The target was a bacterial DUF2171 domain-containing protein: MIDLSSIKEHMPVVGSDGGHVGTIDHLDGQRIKLTKTDPEAGGHHHFIHVDSIASVEGGQVRLNRTKAEARDEWAMA

The starting antibody Fv, with its heavy (HC) and light (LC) chains each numbered sequentially, was: VH: EVQLVESGGGLVQPGGSLRLSCAASGYTFTFGNLHWVRQAPGKGLEWVARVLPKYNIISYNQKFKGRFTLSVDNSKNTAYLQMNSLRAEDTAVYYCARALMRWWGQGTLVTVSS VL: DIQMTQSPSSLSASVGDRVTITCRSSQSSLDSDIYTPRHWYQQKPGKAPKLLIYTTTNLQSGVPSRFSGSGSGTDFTLTISSLQPEDFATYFCSQTTSLTSTFGQGTKVEIK

All structures and changes in binding described here were predicted by a computational model, and none was observed experimentally.

The first mutant was LC D33Y, at a CDR-L1 aspartate that had no steady contact with the target. Computed binding fell sharply. The model could not place the antibody with confidence, and the original contacts did not explain why.

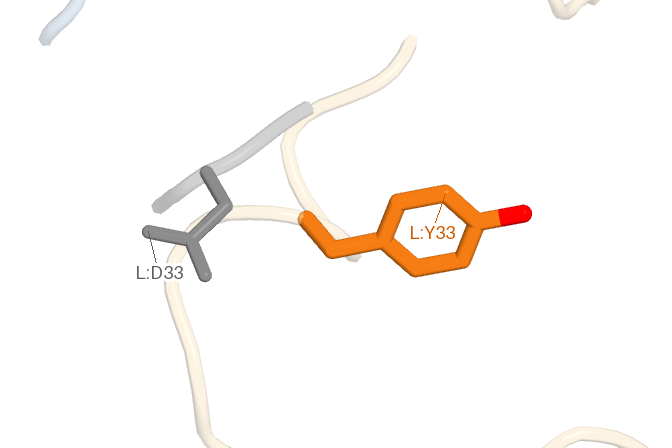
LC D33Y, with the old side chain gray and the new one orange; target residues, blue in close-ups, were too distant to be drawn. Each close-up shows one of several predicted models, with close polar atoms joined by dashes; some don't hold up in repeat predictions, and the text doesn't count them.

HC N33W/A99Y changed a CDR-H1 asparagine that hydrogen-bonded to target D72 and lay against D72 and M76, plus a CDR-H3 alanine that touched target A68 and E69. This was a much poorer predicted binder, with no reliable pose. Two large rings may not have fitted where small residues met the target's helical surface, though neither was tested alone.

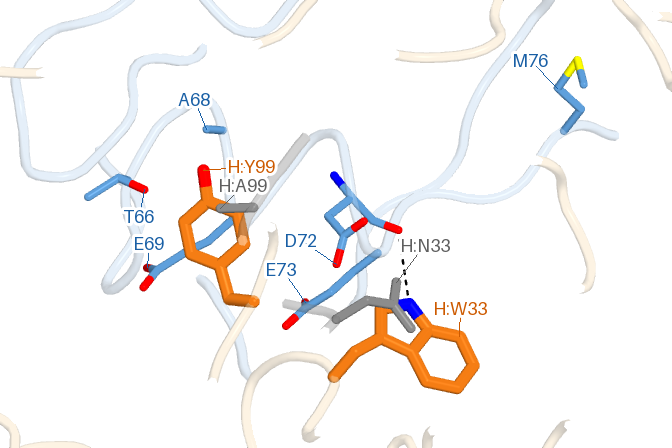
HC N33W/A99Y near target A68, E69, D72, E73 and M76.

In HC L52V/R102S, the original leucine rested on target M76 and the arginine only grazed target A68. By the model, the mutant was far less likely to bind. Its placement was uncertain, so lost hydrophobic contact with target M76 was only a possible cause.

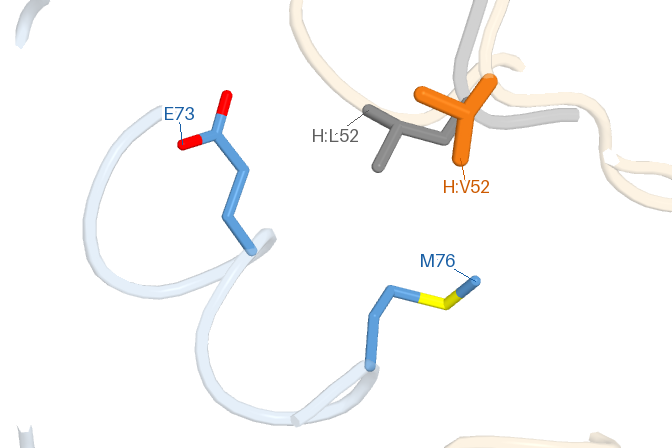
HC L52V beside target E73 and M76, overlaid on the earlier pose.

LC Y54D/S98L replaced a framework tyrosine that hydrogen-bonded to target K67 and leaned on K67 and R71, and a CDR-L3 serine that brushed target A75 and M76. Computed binding went up, making this the best design so far. LC D54 formed a salt bridge with target R71, and LC L98 met target M76, while HC R50 lost its contact there. An acid plausibly suited this basic patch, but the leucine could also have contributed.

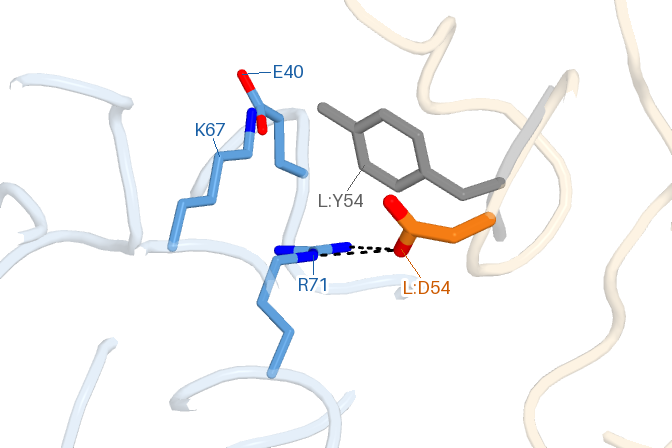
LC Y54D with target E40, K67 and R71.

LC D54T exchanged the aspartate paired with target R71 for threonine. The result was a far poorer predicted binder. The neutral side chain made no lasting target contact, suggesting that the aspartate's salt bridge mattered.

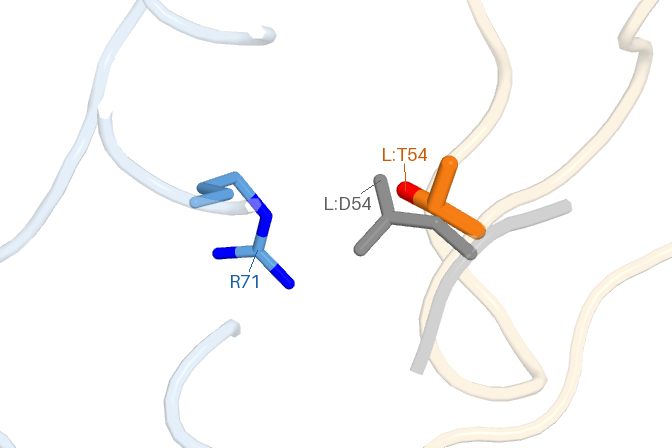
LC D54T next to target R71.

HC L52F/R98D altered the leucine on target M76 and a CDR-H3 arginine that lay against target E69 in a salt bridge. Computed binding dropped steeply, and no dependable pose emerged. An aspartate facing target E69 would probably turn attraction into repulsion, although the phenylalanine's effect could not be separated.

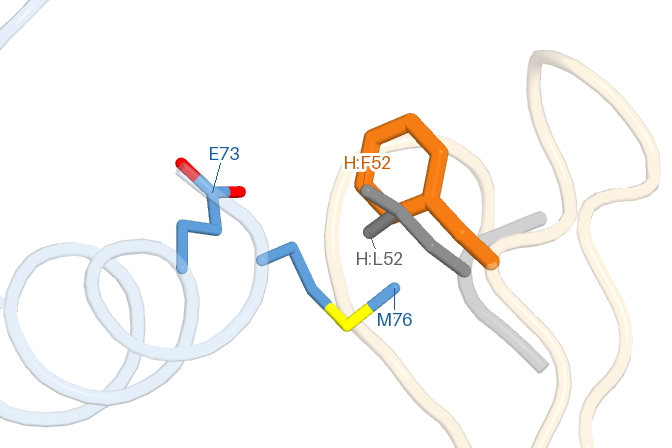
HC L52F near target E73 and M76, overlaid on the earlier pose.

HC F31M/R98P replaced the phenylalanine resting on target N64, R65 and E69, along with the arginine paired with target E69. The model found this mutant much less likely to bind and could not settle on a complex. Proline cannot form a salt bridge and restricts the backbone, while methionine lacks a flat ring; either change might have been responsible.

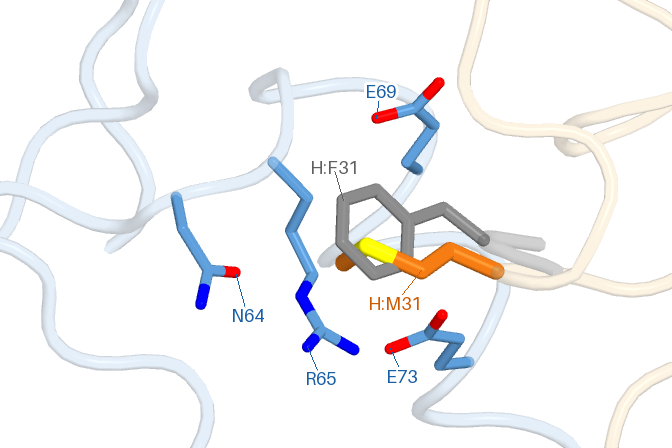
HC F31M with target N64, R65, E69 and E73, overlaid on the earlier pose.

HC I57V/LC L98P changed two residues that both touched target M76. This was a better predicted binder and became the best design so far. HC V57 kept its contact, LC P98 only skimmed target A75 and M76, and HC R50 returned to target M76. The smaller side chains may have made room for that arginine, or proline may have steadied CDR-L3.

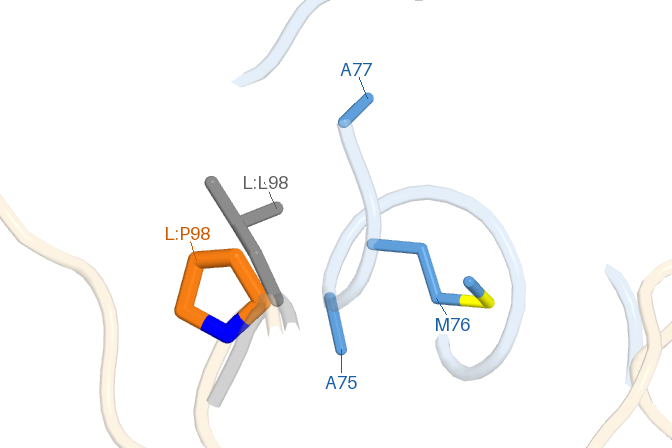
LC L98P beside target A75, M76 and A77.

In HC R50K/W103R, the original arginine lay on target M76 and the tryptophan on target A68. Computed binding went down. Neither new residue held a steady contact, and LC Y35 lost touch with target A75. The loss of packing at several places was a likely cause.

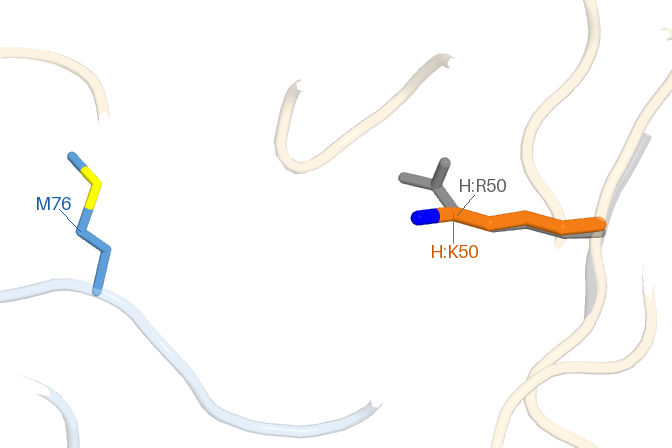
HC R50K next to target M76.

HC K54E/R98Y changed a lysine close to the like-charged target R65 and the arginine bridged to target E69. Binding became far less likely, by the model, which gave no trustworthy pose. Any relief of repulsion may have been outweighed by losing the salt bridge. Replacing HC R98 with aspartate, proline or tyrosine had now gone badly, though always alongside another mutation.

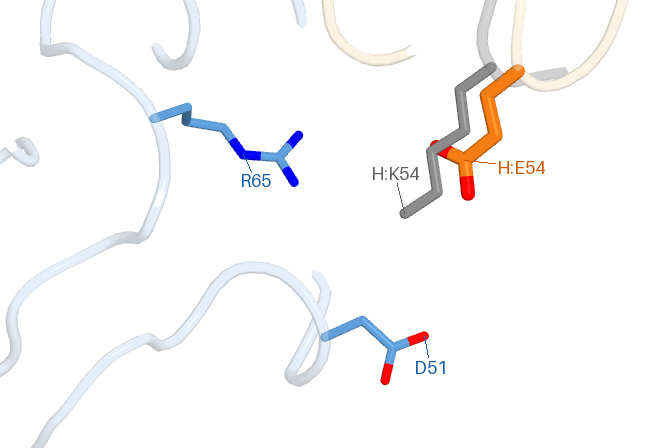
HC K54E near target D51 and R65, overlaid on the earlier pose.

LC Y35R replaced a CDR-L1 tyrosine that contacted target H44, H46, W74 and A75. Computed binding rose, and the mutation was kept. The arginine lay against target H45 and H46, while LC P37 and T96 gained contact with target A75, and LC N58 with target E40. Exchanging a rigid ring for a flexible side chain perhaps let the light-chain loops settle closer.

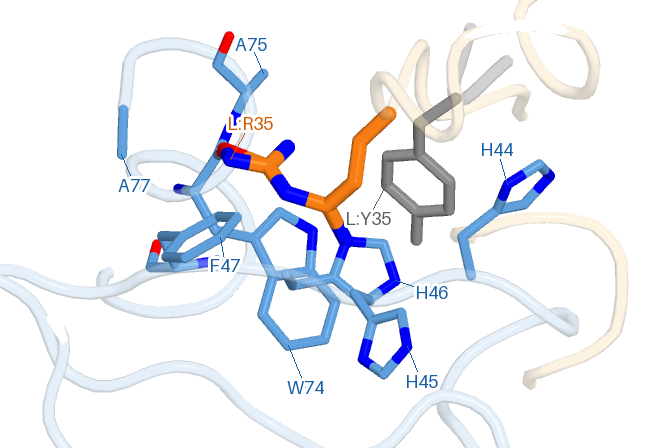
LC Y35R among target H44, H45, H46, W74 and A75.

LC N58S shortened a CDR-L2 asparagine that touched target E40 and R71. By the model, this mutant was more likely to bind, and it became the best design so far. The serine hydrogen-bonded to target E40, suggesting that a small hydroxyl was better placed for that carboxylate than the longer amide.

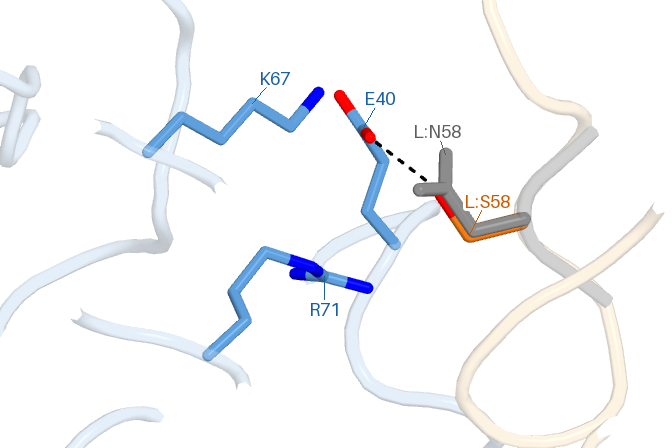
LC N58S with target E40, K67 and R71.

LC D54E added a methylene to the acid paired with target R71. Computed binding went down by a wide margin. The salt bridge survived, and new hydrogen bonds joined HC N33 and H35 to target D72, and LC T55 to target R71. However, LC P37 left target A75 and LC T55 left target W74. Charge alone was apparently insufficient, and the longer reach may have disturbed nearby packing.

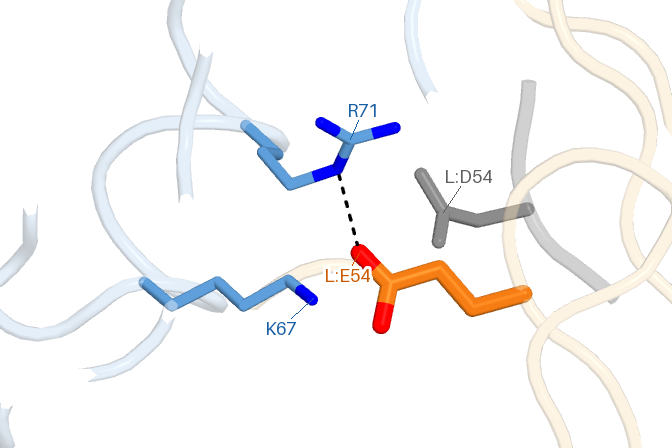
LC D54E beside target K67 and R71.

LC D54W/T55L replaced the same salt-bridging aspartate and the neighboring threonine, which rested on target W74. The pair gave a much poorer predicted binder. The tryptophan met target K67 and A68, the leucine met target R71, and the antibody shifted. HC K54 left target R65 to pair with target D51 and HC Y55 reached target H49, but HC F31 and A99 both lost target E69. The new contacts probably could not offset those losses and the missing bridge to target R71.

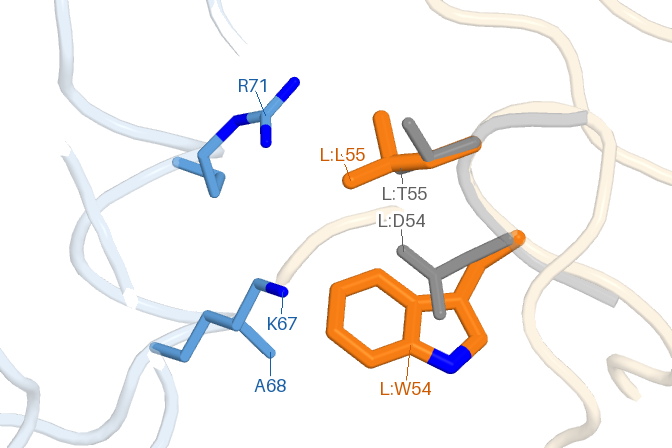
LC D54W/T55L near target K67, A68 and R71, with the old binder overlaid on the new pose.

HC W103Y/LC S58Y put tyrosines in place of the tryptophan on target A68 and the serine bonded to target E40. The model made this mutant far less likely to bind. HC Y103 had no stable contact, and LC Y58 touched target E40 without a hydrogen bond. HC N33 also lost a hydrogen bond to target D72, while HC A99 and LC P37 parted from target E69 and A75, respectively. Either mutation could have loosened the wider interface.

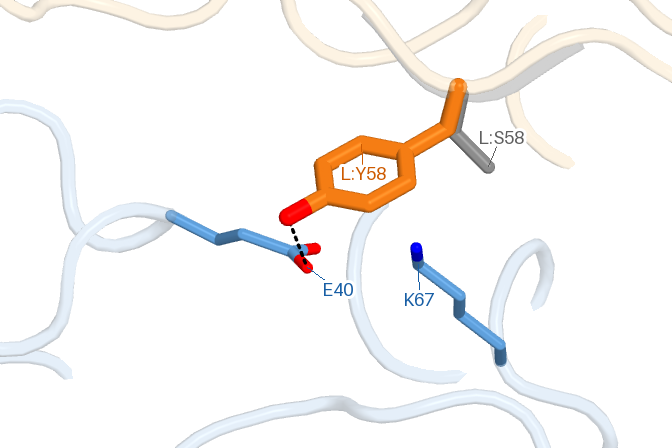
LC S58Y near target E40 and K67, with the old binder overlaid on the new pose.

LC T97A/P98M changed two CDR-L3 residues that lightly touched target A75, the proline also grazing target M76. Computed binding declined. Neither replacement engaged the target steadily; LC L99 reached target M76, but LC T96 lost target A75. The original pair may have mattered mainly by shaping the loop.

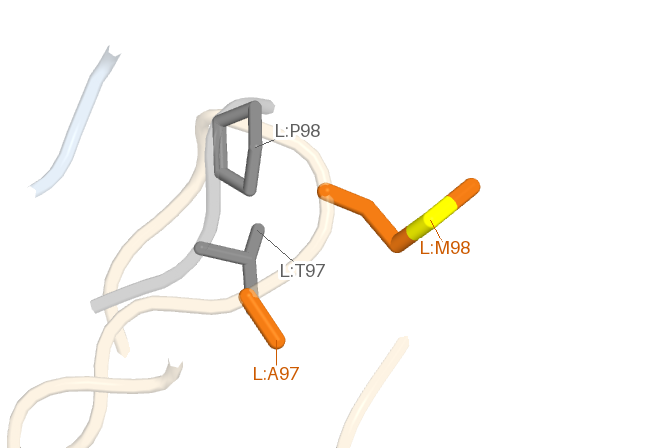
LC T97A/P98M, with the old binder overlaid on the new pose and no target residue near enough to draw.

HC R50K by itself replaced the arginine lying on target M76. It was a far poorer predicted binder. The lysine again found no steady contact, and the pose moved. HC N33 gained a hydrogen bond to the backbone of target D72, but LC P37 and T96 lost target A75, and LC T55 lost target W74. Arginine's broad, flat tip probably offered packing that lysine could not. The contacts did not establish why the drop had been smaller alongside HC W103R.

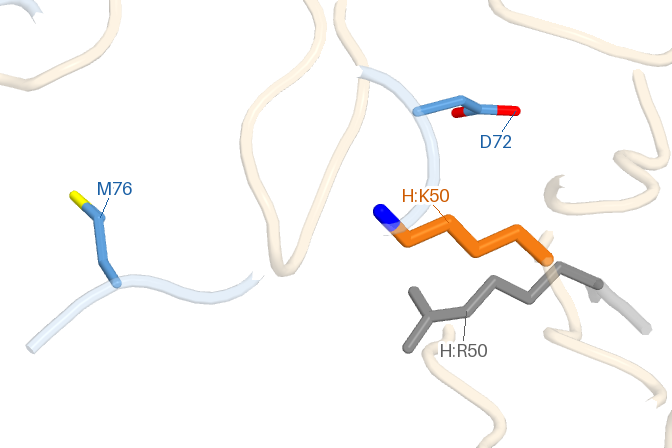
HC R50K with target D72 and M76.

The best design overall, a far better predicted binder than the start, carried HC I57V and LC Y35R/Y54D/N58S/S98P: VH: EVQLVESGGGLVQPGGSLRLSCAASGYTFTFGNLHWVRQAPGKGLEWVARVLPKYNVISYNQKFKGRFTLSVDNSKNTAYLQMNSLRAEDTAVYYCARALMRWWGQGTLVTVSS VL: DIQMTQSPSSLSASVGDRVTITCRSSQSSLDSDIRTPRHWYQQKPGKAPKLLIDTTTSLQSGVPSRFSGSGSGTDFTLTISSLQPEDFATYFCSQTTPLTSTFGQGTKVEIK

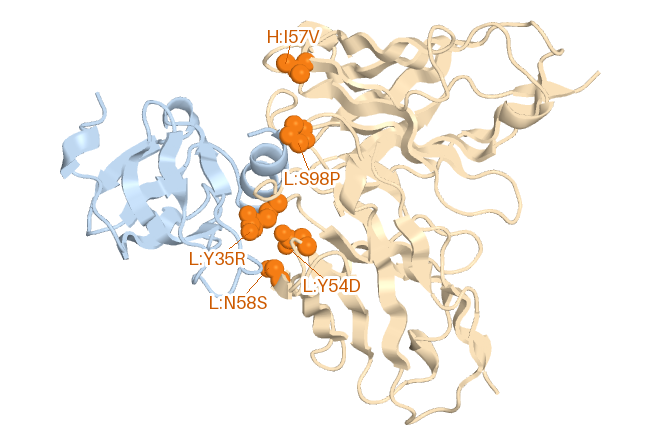
The whole final complex, with the target pale blue, the binder pale orange and side chains that differ from the start as orange spheres.

The predictions favored a heavy chain that kept its hold on the target's helical stretch from A68 to M76. In the confidently modelled final complex, HC R98 paired with target E69, HC N33 and the HC L100 backbone hydrogen-bonded to target D72, and the HC G32 backbone to target E73. Large side chains supplied packing: HC F31 on target N64, R65 and E69, HC L100 and W103 on target A68, and HC R50 on target M76. On the light chain, the model preferred a short acid at LC 54 for target R71, a small hydroxyl at LC 58 for target E40, and arginine over tyrosine at LC 35, which ended up against target H44. Compact LC T55, P37 and T96 covered target W74 and A75.

The predictions disfavored mutants that removed HC R98 or W103, or put bulky rings at HC 33 and 99 or LC 54 and 58, although that evidence came from paired mutations. Single mutants argued against tyrosine at LC 33, threonine or glutamate at LC 54, and lysine at HC 50. At LC 54 and HC 50, keeping the charge did not preserve computed binding, so side-chain length and shape appeared to matter as well.